# Questions at the Edge of a Receiver Domain

One arginine stands out on this site: a positive charge on a helix, with greasy side chains beside it. What should a binder place around it, and around the exposed strand edge nearby? The target is a response regulator receiver domain from the bacterium Winogradskyella, a type of domain typically switched by phosphorylation of an aspartate. Every structure here is modelled, and every verdict on binding is a prediction drawn from that model, not a measurement.

Target sequence: MKTSILLVDDDEDDRLFFQEAIEEINEDICFKSLNNGLEALEYLATCHTLPDAIFLDINMPIVDGHKCLEQLRSNINYDTIVVFMYSTSSVPQTITKLQEAGADFYIHKPISFNALKELIKRALDLLPRNTVENKQEKLFFITSENE

Starting binder, a 94-residue minibinder: SHRFLLALEFPPVDVNGRRVYLIAVAVFDLRERLIRAEVDVQGKRFVFLARVVDDRVEVESVSGVNASVSELSPEVREEVRKKLEEAKEFFPPQ

Here is the predicted structure of the unmutated complex.
């Protein structure tokens, strides 16, 4: 019962960087990367088992990340997939727009390899299968209030 | 949910002549204006909980995950606070 992750990113160096980070984290991860939104949609239409999460770059040729997200969220069969927008851009209006379109999270691409590994670990902890008791996330945000 | 993840990268921090390496991943709740940063300081992990109020970042608590908070040097604590303050730019104005 491995966690299944799909990365959709047109930059070969980013795909290799991410793959190397995955390989150092845990061999219990099933990882695949694709070049653009069209490849991602075609893969999802034919794959036997849907990924648990997609890390989705915004700026890609053919079908960009925003269009890919819209297509994903127009198909209720893909609603179980957690979508992390994965970008070098962190403009607040862009973040809000994509989350309103159905992205579950937004990630600013880290620079260093160690940062990427820690970021992936944290993202995996946010997946429903790894947070069966969502109390940790909810408790964190609730109990951080000062009175 | 309006949640945003950011890896916080730091240059080595000087603590009493020793270089200390740290990294953090912060989860931002843009609607509730909250930040939870899990900081790894050479294998010791700490959680910073912060709130964005009036364009300031207020660290409301620091706790240890696998170490006592007393093991977190003031220098590292201040560097994390500074980095969180920089991250306020991701929040829309109140």
């Amino acid at each position: 019962m491995k966690t299944s992750i799909l990365l959709v990113d047109d930059d070969e160096d980013d795909r290799l960087f991410f793959q190397e980070a995955i390989e150092e984290i845990n061999e219990d991860i099933c990882f695949k990367s694709l070049n653009n939104g069209l490849e991602a949609l075609e893969y999802l239409a034919t794959c036997h088992t849907l990924p648990d999460a997609i890390f989705l770059d915004i700026n890609m040729p053919i079908v960009d990340g925003h269009k890919c997200l819209e297509q994903l969220r127009s198909n209720i069969n893909y609603d179980t997939i957690v979508v992390f927008m994965y970008s070098t851009s962190s403009v607040p209006q862009t973040i809000t727009k994509l989350q309103e379109a159905g992205a579950d999270f937004y990630i600013h691409k880290p620079i260093s390899f160690n940062a990427l590994k820690e970021l992936i670990k944290r993202a995996l902890d946010l997946l429903p299968r790894n947070t069966v008791e969502n109390k940790q996330e909810k408790l964190f945000f609730i109990t951080s209030e000062n009175e | 949910s309006h949640r945003f993840l950011l890896a916080l990268e730091f240059p080595p921090v000087d603590v009493n002549g020793r270089r200390v390496y740290l990294i953090a991943v912060a989860v931002f709740d843009l609607r509730e204006r909250l930040i939870r940063a899990e900081v790894d300081v050479q294998g010791k992990r700490f959680v910073f909980l912060a709130r964005v109020v009036d364009d300031r970042v207020e660290v409301e608590s620091v706790s240890g995950v696998n170490a006592s908070v007393s093991e977190l040097s003031p220098e590292v604590r201040e560097e994390v606070r500074k980095k969180l303050e920089e991250a306020k730019e991701f929040f829309p104005p109140q």

The arginine is R122 of the target. Its neighbors L119, A123 and L126 share its helix, and the strand F105 to H108 runs alongside. The binder's strand 1 pairs with that strand through backbone hydrogen bonds to Y106 and H108, while its strands 3 and 4 face the helix. In each step, mutations are made to the parent, the best design so far.

## Beside the target's R122

Problem: V27 sits on the binder's strand 3 and E38 on its strand 4, both near R122. What happens with V27I and E38D together?

Solution: Computed binding goes up, and the double mutant becomes the parent. V27 rests against R122, whereas I27 reaches L126. At position 38 the acid stays an acid, and both versions only graze R122. A larger nonpolar side chain probably suits the greasy L126, but the mutations arrive together, so neither can claim the gain.

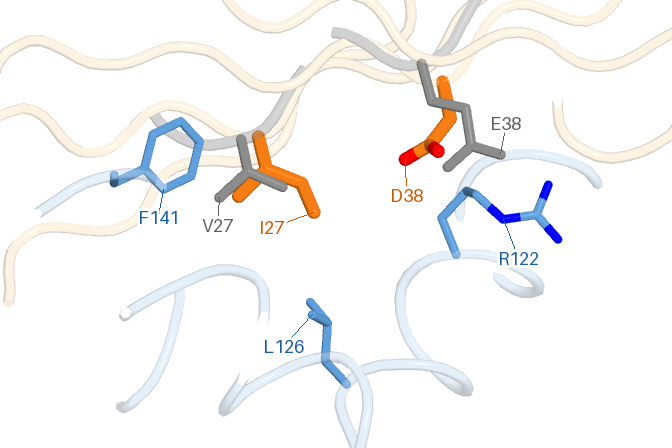
V27I and E38D near the target's R122, L126 and F141, with the old side chains in gray, the new ones in orange and the target in blue. These views use one predicted model apiece and draw its polar contacts as dashes; the text goes by what most predictions agree on, which may be fewer bonds.

## Strand 1 and the S112 loop

Problem: F4 lies on strand 1, and E9 in the loop just after it. How does the parent respond to F4A with E9Q?

Solution: The pair is predicted to be very harmful, and the parent stays. In the parent, F4 nestles against the target's I95, Y106 and H108, while E9 hydrogen-bonds to S112 and touches A115. The model can't place the double mutant with confidence, so its new contacts are unknown. Alanine is too small to replace the ring's contacts, which may be part of the loss; the step doesn't separate that from the change at E9.

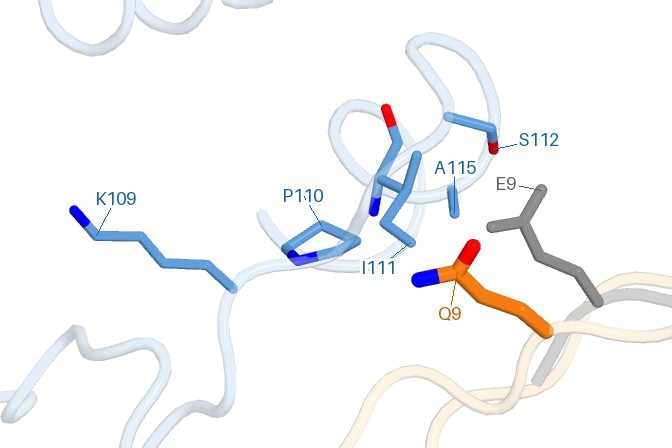
E9Q beside the target's K109, P110, I111, S112 and A115.

## Strands 3 to 6 and the target's tail

Problem: R45 on strand 5 and E60 on strand 6 have no steady contact with the target. What do R45S and E60W do?

Solution: They are predicted to be harmless, with binding about level, so the parent is kept. S45 still finds no partner, while W60 lands on the target's S144. Elsewhere R3 gains a salt bridge with E137, and D29 and L34 settle on F141 and F140. A small polar serine probably offers a large aromatic ring little to hold, so one more contact need not mean stronger predicted binding.

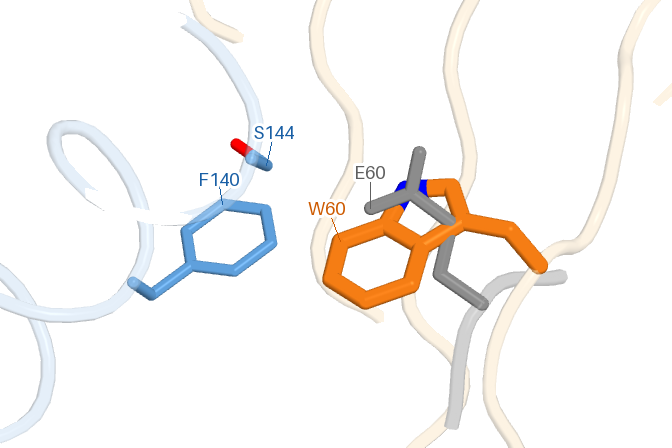
E60W near the target's F140 and S144.

Problem: V25 is on strand 3, facing the helix, and L34 is on strand 4. Are V25M and L34F tolerated?

Solution: Together they are expected to reduce affinity sharply, and the parent stands. V25 fits against E118, L119 and R122 of the target; L34 has no steady contact. The mutant has no reliable modelled pose to compare. Longer, bulkier side chains may crowd this face, though the step can't say which of the two matters.

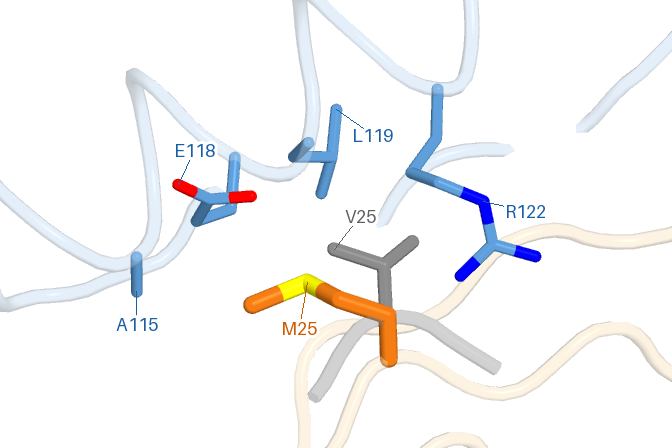
V25M facing the target's A115, E118, L119 and R122.

Problem: I35 and L49 sit on neighboring strands, 4 and 5. What follows from I35R and L49V?

Solution: The combination is computed to be strongly unfavorable, and the parent is unchanged. Neither original residue holds a steady contact in the parent, although L49 touches F140 in the starting design. With no dependable pose for the mutant, the contacts don't explain the drop.

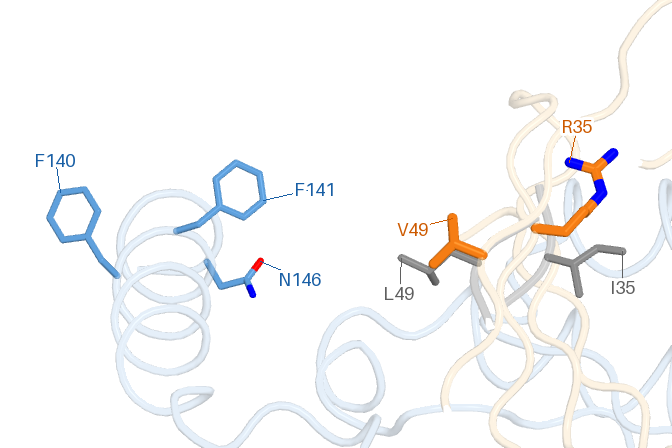
I35R and L49V near the target's F140, F141 and N146.

## The loop acid and the paired strand

Problem: E9 now changes alone. What does E9H do?

Solution: This single mutation is expected to hurt binding badly, and the parent remains. E9 gives up its place beside S112 and A115, and the model finds no trustworthy arrangement for H9. Histidine, like glutamine, lacks the full negative charge of glutamate, which may be what this loop needs. Here the loss belongs to position 9 alone.

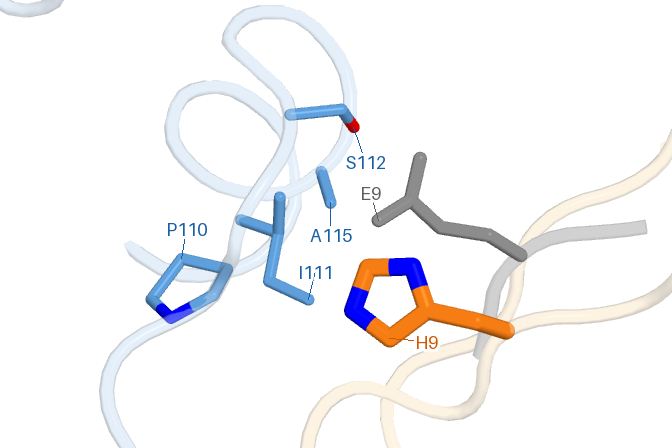
E9H beside the target's P110, I111, S112 and A115.

Problem: L5 is on strand 1, pointing at the target's helix. What if L5Q comes with E9R?

Solution: Computed binding goes down a long way, so the parent holds. L5 is buried against F105, I107, A123 and L126, while its backbone pairs with Y106 and H108. No pose is predicted with confidence for the mutant. A polar glutamine is a poor match for that greasy pocket, but E9R removes the acid as well, so the blame is shared.

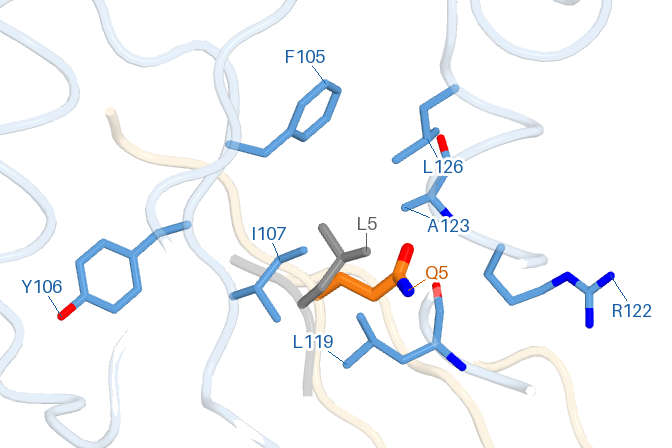
L5Q, laid onto the earlier pose, among the target's F105, Y106, I107, L119, R122, A123 and L126.

Problem: Strand 1 changes again, at two neighboring positions. How do L5M and L6I fare?

Solution: They are predicted to be helpful, and the pair joins the parent. M5 keeps the backbone bonds to Y106 and H108 and still covers I107, A123 and L126; it trades F105 for R122. I6 stays on H108, as L6 was. Methionine is nonpolar and flexible, which probably lets it fill the pocket, though the gain can't be divided between the mutations.

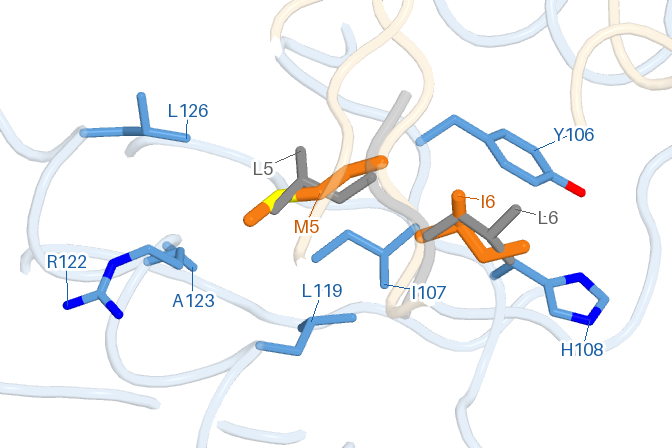
L5M and L6I by the target's Y106, I107, H108, L119, R122, A123 and L126.

Problem: I6 is in the middle of the pairing strand, and F91 is in a loop with no steady target contact. What do I6P and F91I bring?

Solution: A large predicted loss, which leaves the parent in place. P6 only brushes H108, the whole pose shifts, and M5 loses its backbone bond with H108. H2 and A7 also drop their contacts with Q99 and A115. Proline has no backbone N-H and fits poorly in a paired strand, a likely cause, while I91 remains without a partner.

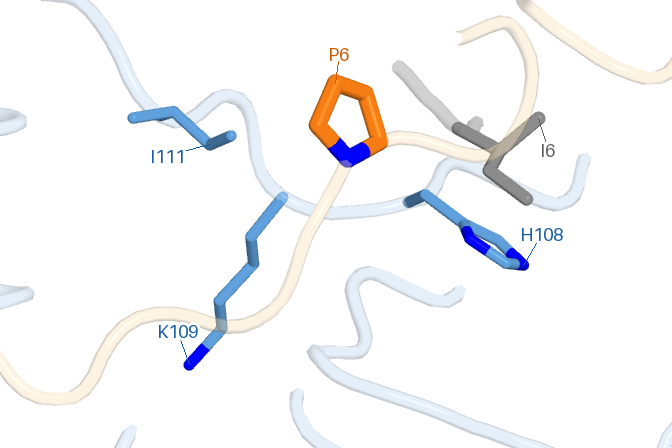
I6P, with the old binder laid onto the new pose, near the target's H108, K109 and I111.

## Away from the contact face, and the helix end

Problem: S73 is in a loop that doesn't touch the target. Does S73P matter?

Solution: It is computed to be unfavorable, a plain loss, and the parent stays. Position 73 has no contact before or after. M5 moves from L126 to L119, and L30 leaves I95, but these small shifts don't clearly explain the result.

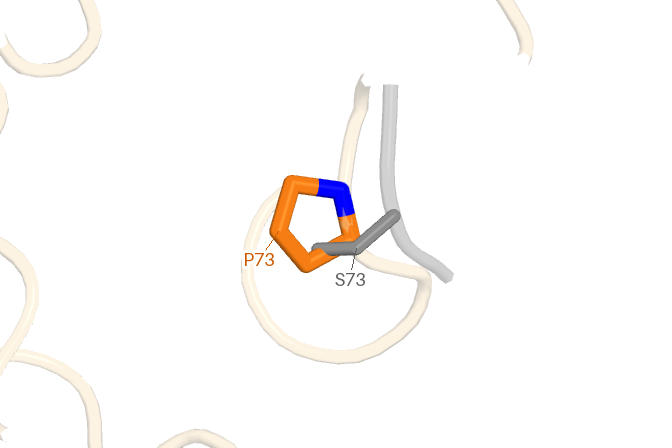
S73P, with no target residue close enough to be drawn.

Problem: I23 faces the helix from strand 3, and F90 is on the binder's helix 1. What do I23A and F90V do?

Solution: They are expected to hurt a great deal, and the parent is retained. I23 covers A115 and E118; A23 reaches neither. F90 touches the target's S90, while V90 finds I95 instead. Alanine is probably too short to cover the helix, though F90V may contribute to the loss.

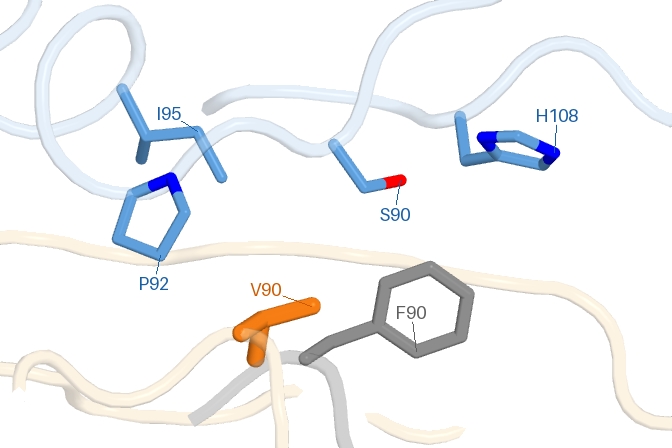
F90V near the target's S90, P92, I95 and H108.

## The strands once more

Problem: What happens when I6L restores the starting residue and L34Y puts an aromatic on strand 4?

Solution: Affinity is predicted to fall steeply, so the parent is not replaced. L6 keeps H108, Y34 gains F140, and D38 forms a salt bridge with R122. Yet the pose shifts, and H2, A7 and L30 lose T96, A115 and I95. The contacts offer no clear reason, since gains and losses are mixed.

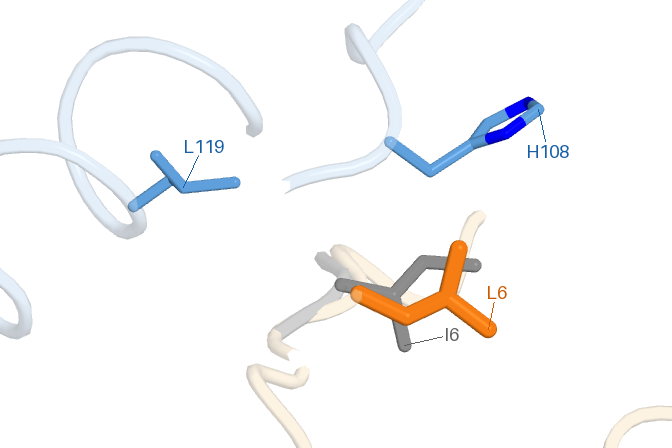
I6L near the target's H108 and L119.

Problem: V25 and I27 sit on the same strand. What if they swap types, as V25I and I27V?

Solution: Computed binding goes down, plainly rather than drastically, and the parent remains. I25 keeps E118, L119 and R122. V27, however, only skims F105, R122 and F141, where I27 rests firmly on L126 and F141. Less nonpolar bulk at position 27 is a plausible cause, though V25I is not cleared.

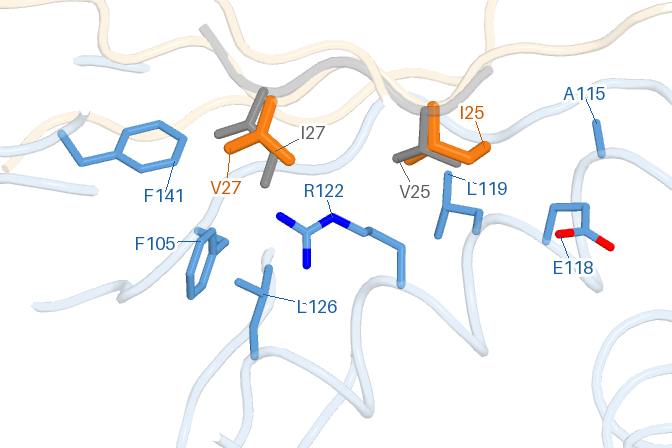
V25I and I27V among the target's F105, A115, E118, L119, R122, L126 and F141.

## The N-terminal end and the helix-facing strand

Problem: H2 lies just before strand 1. What does H2T do on its own?

Solution: It is expected to enhance affinity, and T2 enters the parent. H2 touches T96 and Q99; T2 keeps only Q99, and R3 loses its backbone bond to Q99. M5, meanwhile, gives up R122 and gains F84 and F105. Better nonpolar packing around M5 may outweigh the contacts lost at the end.

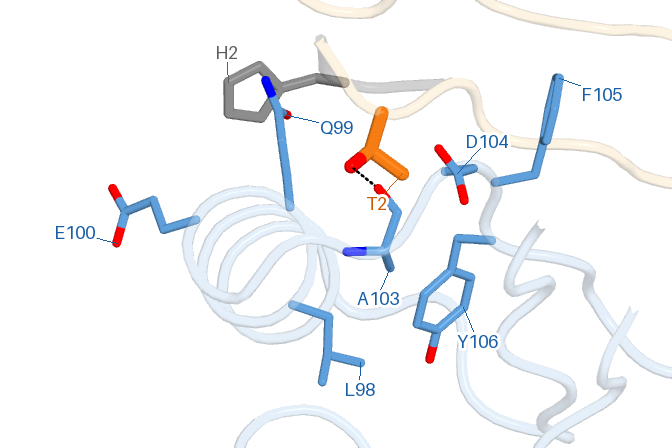
H2T near the target's L98, Q99, E100, A103, D104, F105 and Y106.

Problem: I23 changes once more, now with R36 on strand 4. How do I23L and R36M do?

Solution: They are predicted to be very harmful, and the parent is kept. L23 holds A115 and E118 and adds N114, while M36 leaves F140 for L139. The pose shifts, R3 loses F141, and M5 loses F84 and F105. That lost aromatic packing may account for the fall, but the step doesn't show which mutation triggers it.

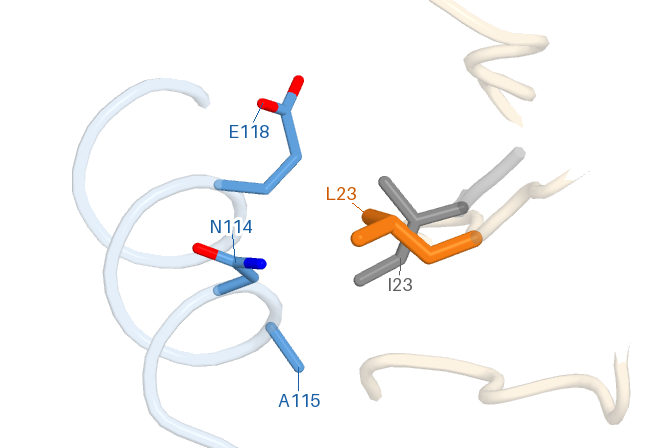
I23L against the target's N114, A115 and E118.

The best design overall carries H2T, L5M, L6I, V27I and E38D, and is predicted to bind far better than the start.

Final binder: STRFMIALEFPPVDVNGRRVYLIAVAIFDLRERLIRADVDVQGKRFVFLARVVDDRVEVESVSGVNASVSELSPEVREEVRKKLEEAKEFFPPQ

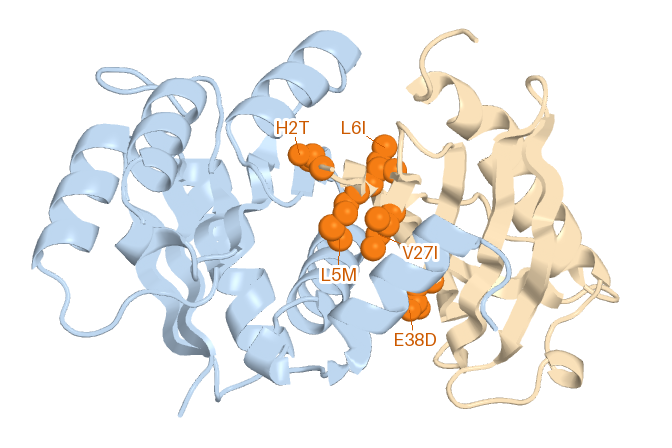
The whole final complex, target in pale blue and binder in pale orange, with the side chains that differ from the start as orange spheres.

## What this target wants from a binder

The predictions favor a strand that pairs with Y106 and H108 and carries nonpolar side chains. Position 5 wants a large, flexible nonpolar residue between the target's strand and helix: methionine does well, and glutamine fails in company with E9R. Position 4 appears to want its phenylalanine, and position 6 isoleucine; proline there is best avoided. At position 2, threonine is favored over histidine, a result from a single mutation.

Position 9 carries the clearest warning. Glutamine, histidine and arginine all go with large predicted losses, and histidine does so alone, so keep the glutamate near S112.

Facing the helix, the predictions favor isoleucine at 23, valine at 25 and isoleucine at 27. Alternatives at each lose, but always alongside another mutation, so these preferences are tentative. So are those for leucine at 34 and arginine at 36. Finally, avoid assuming that residues far from the target are free to change: S73P alone lowers predicted binding without touching it.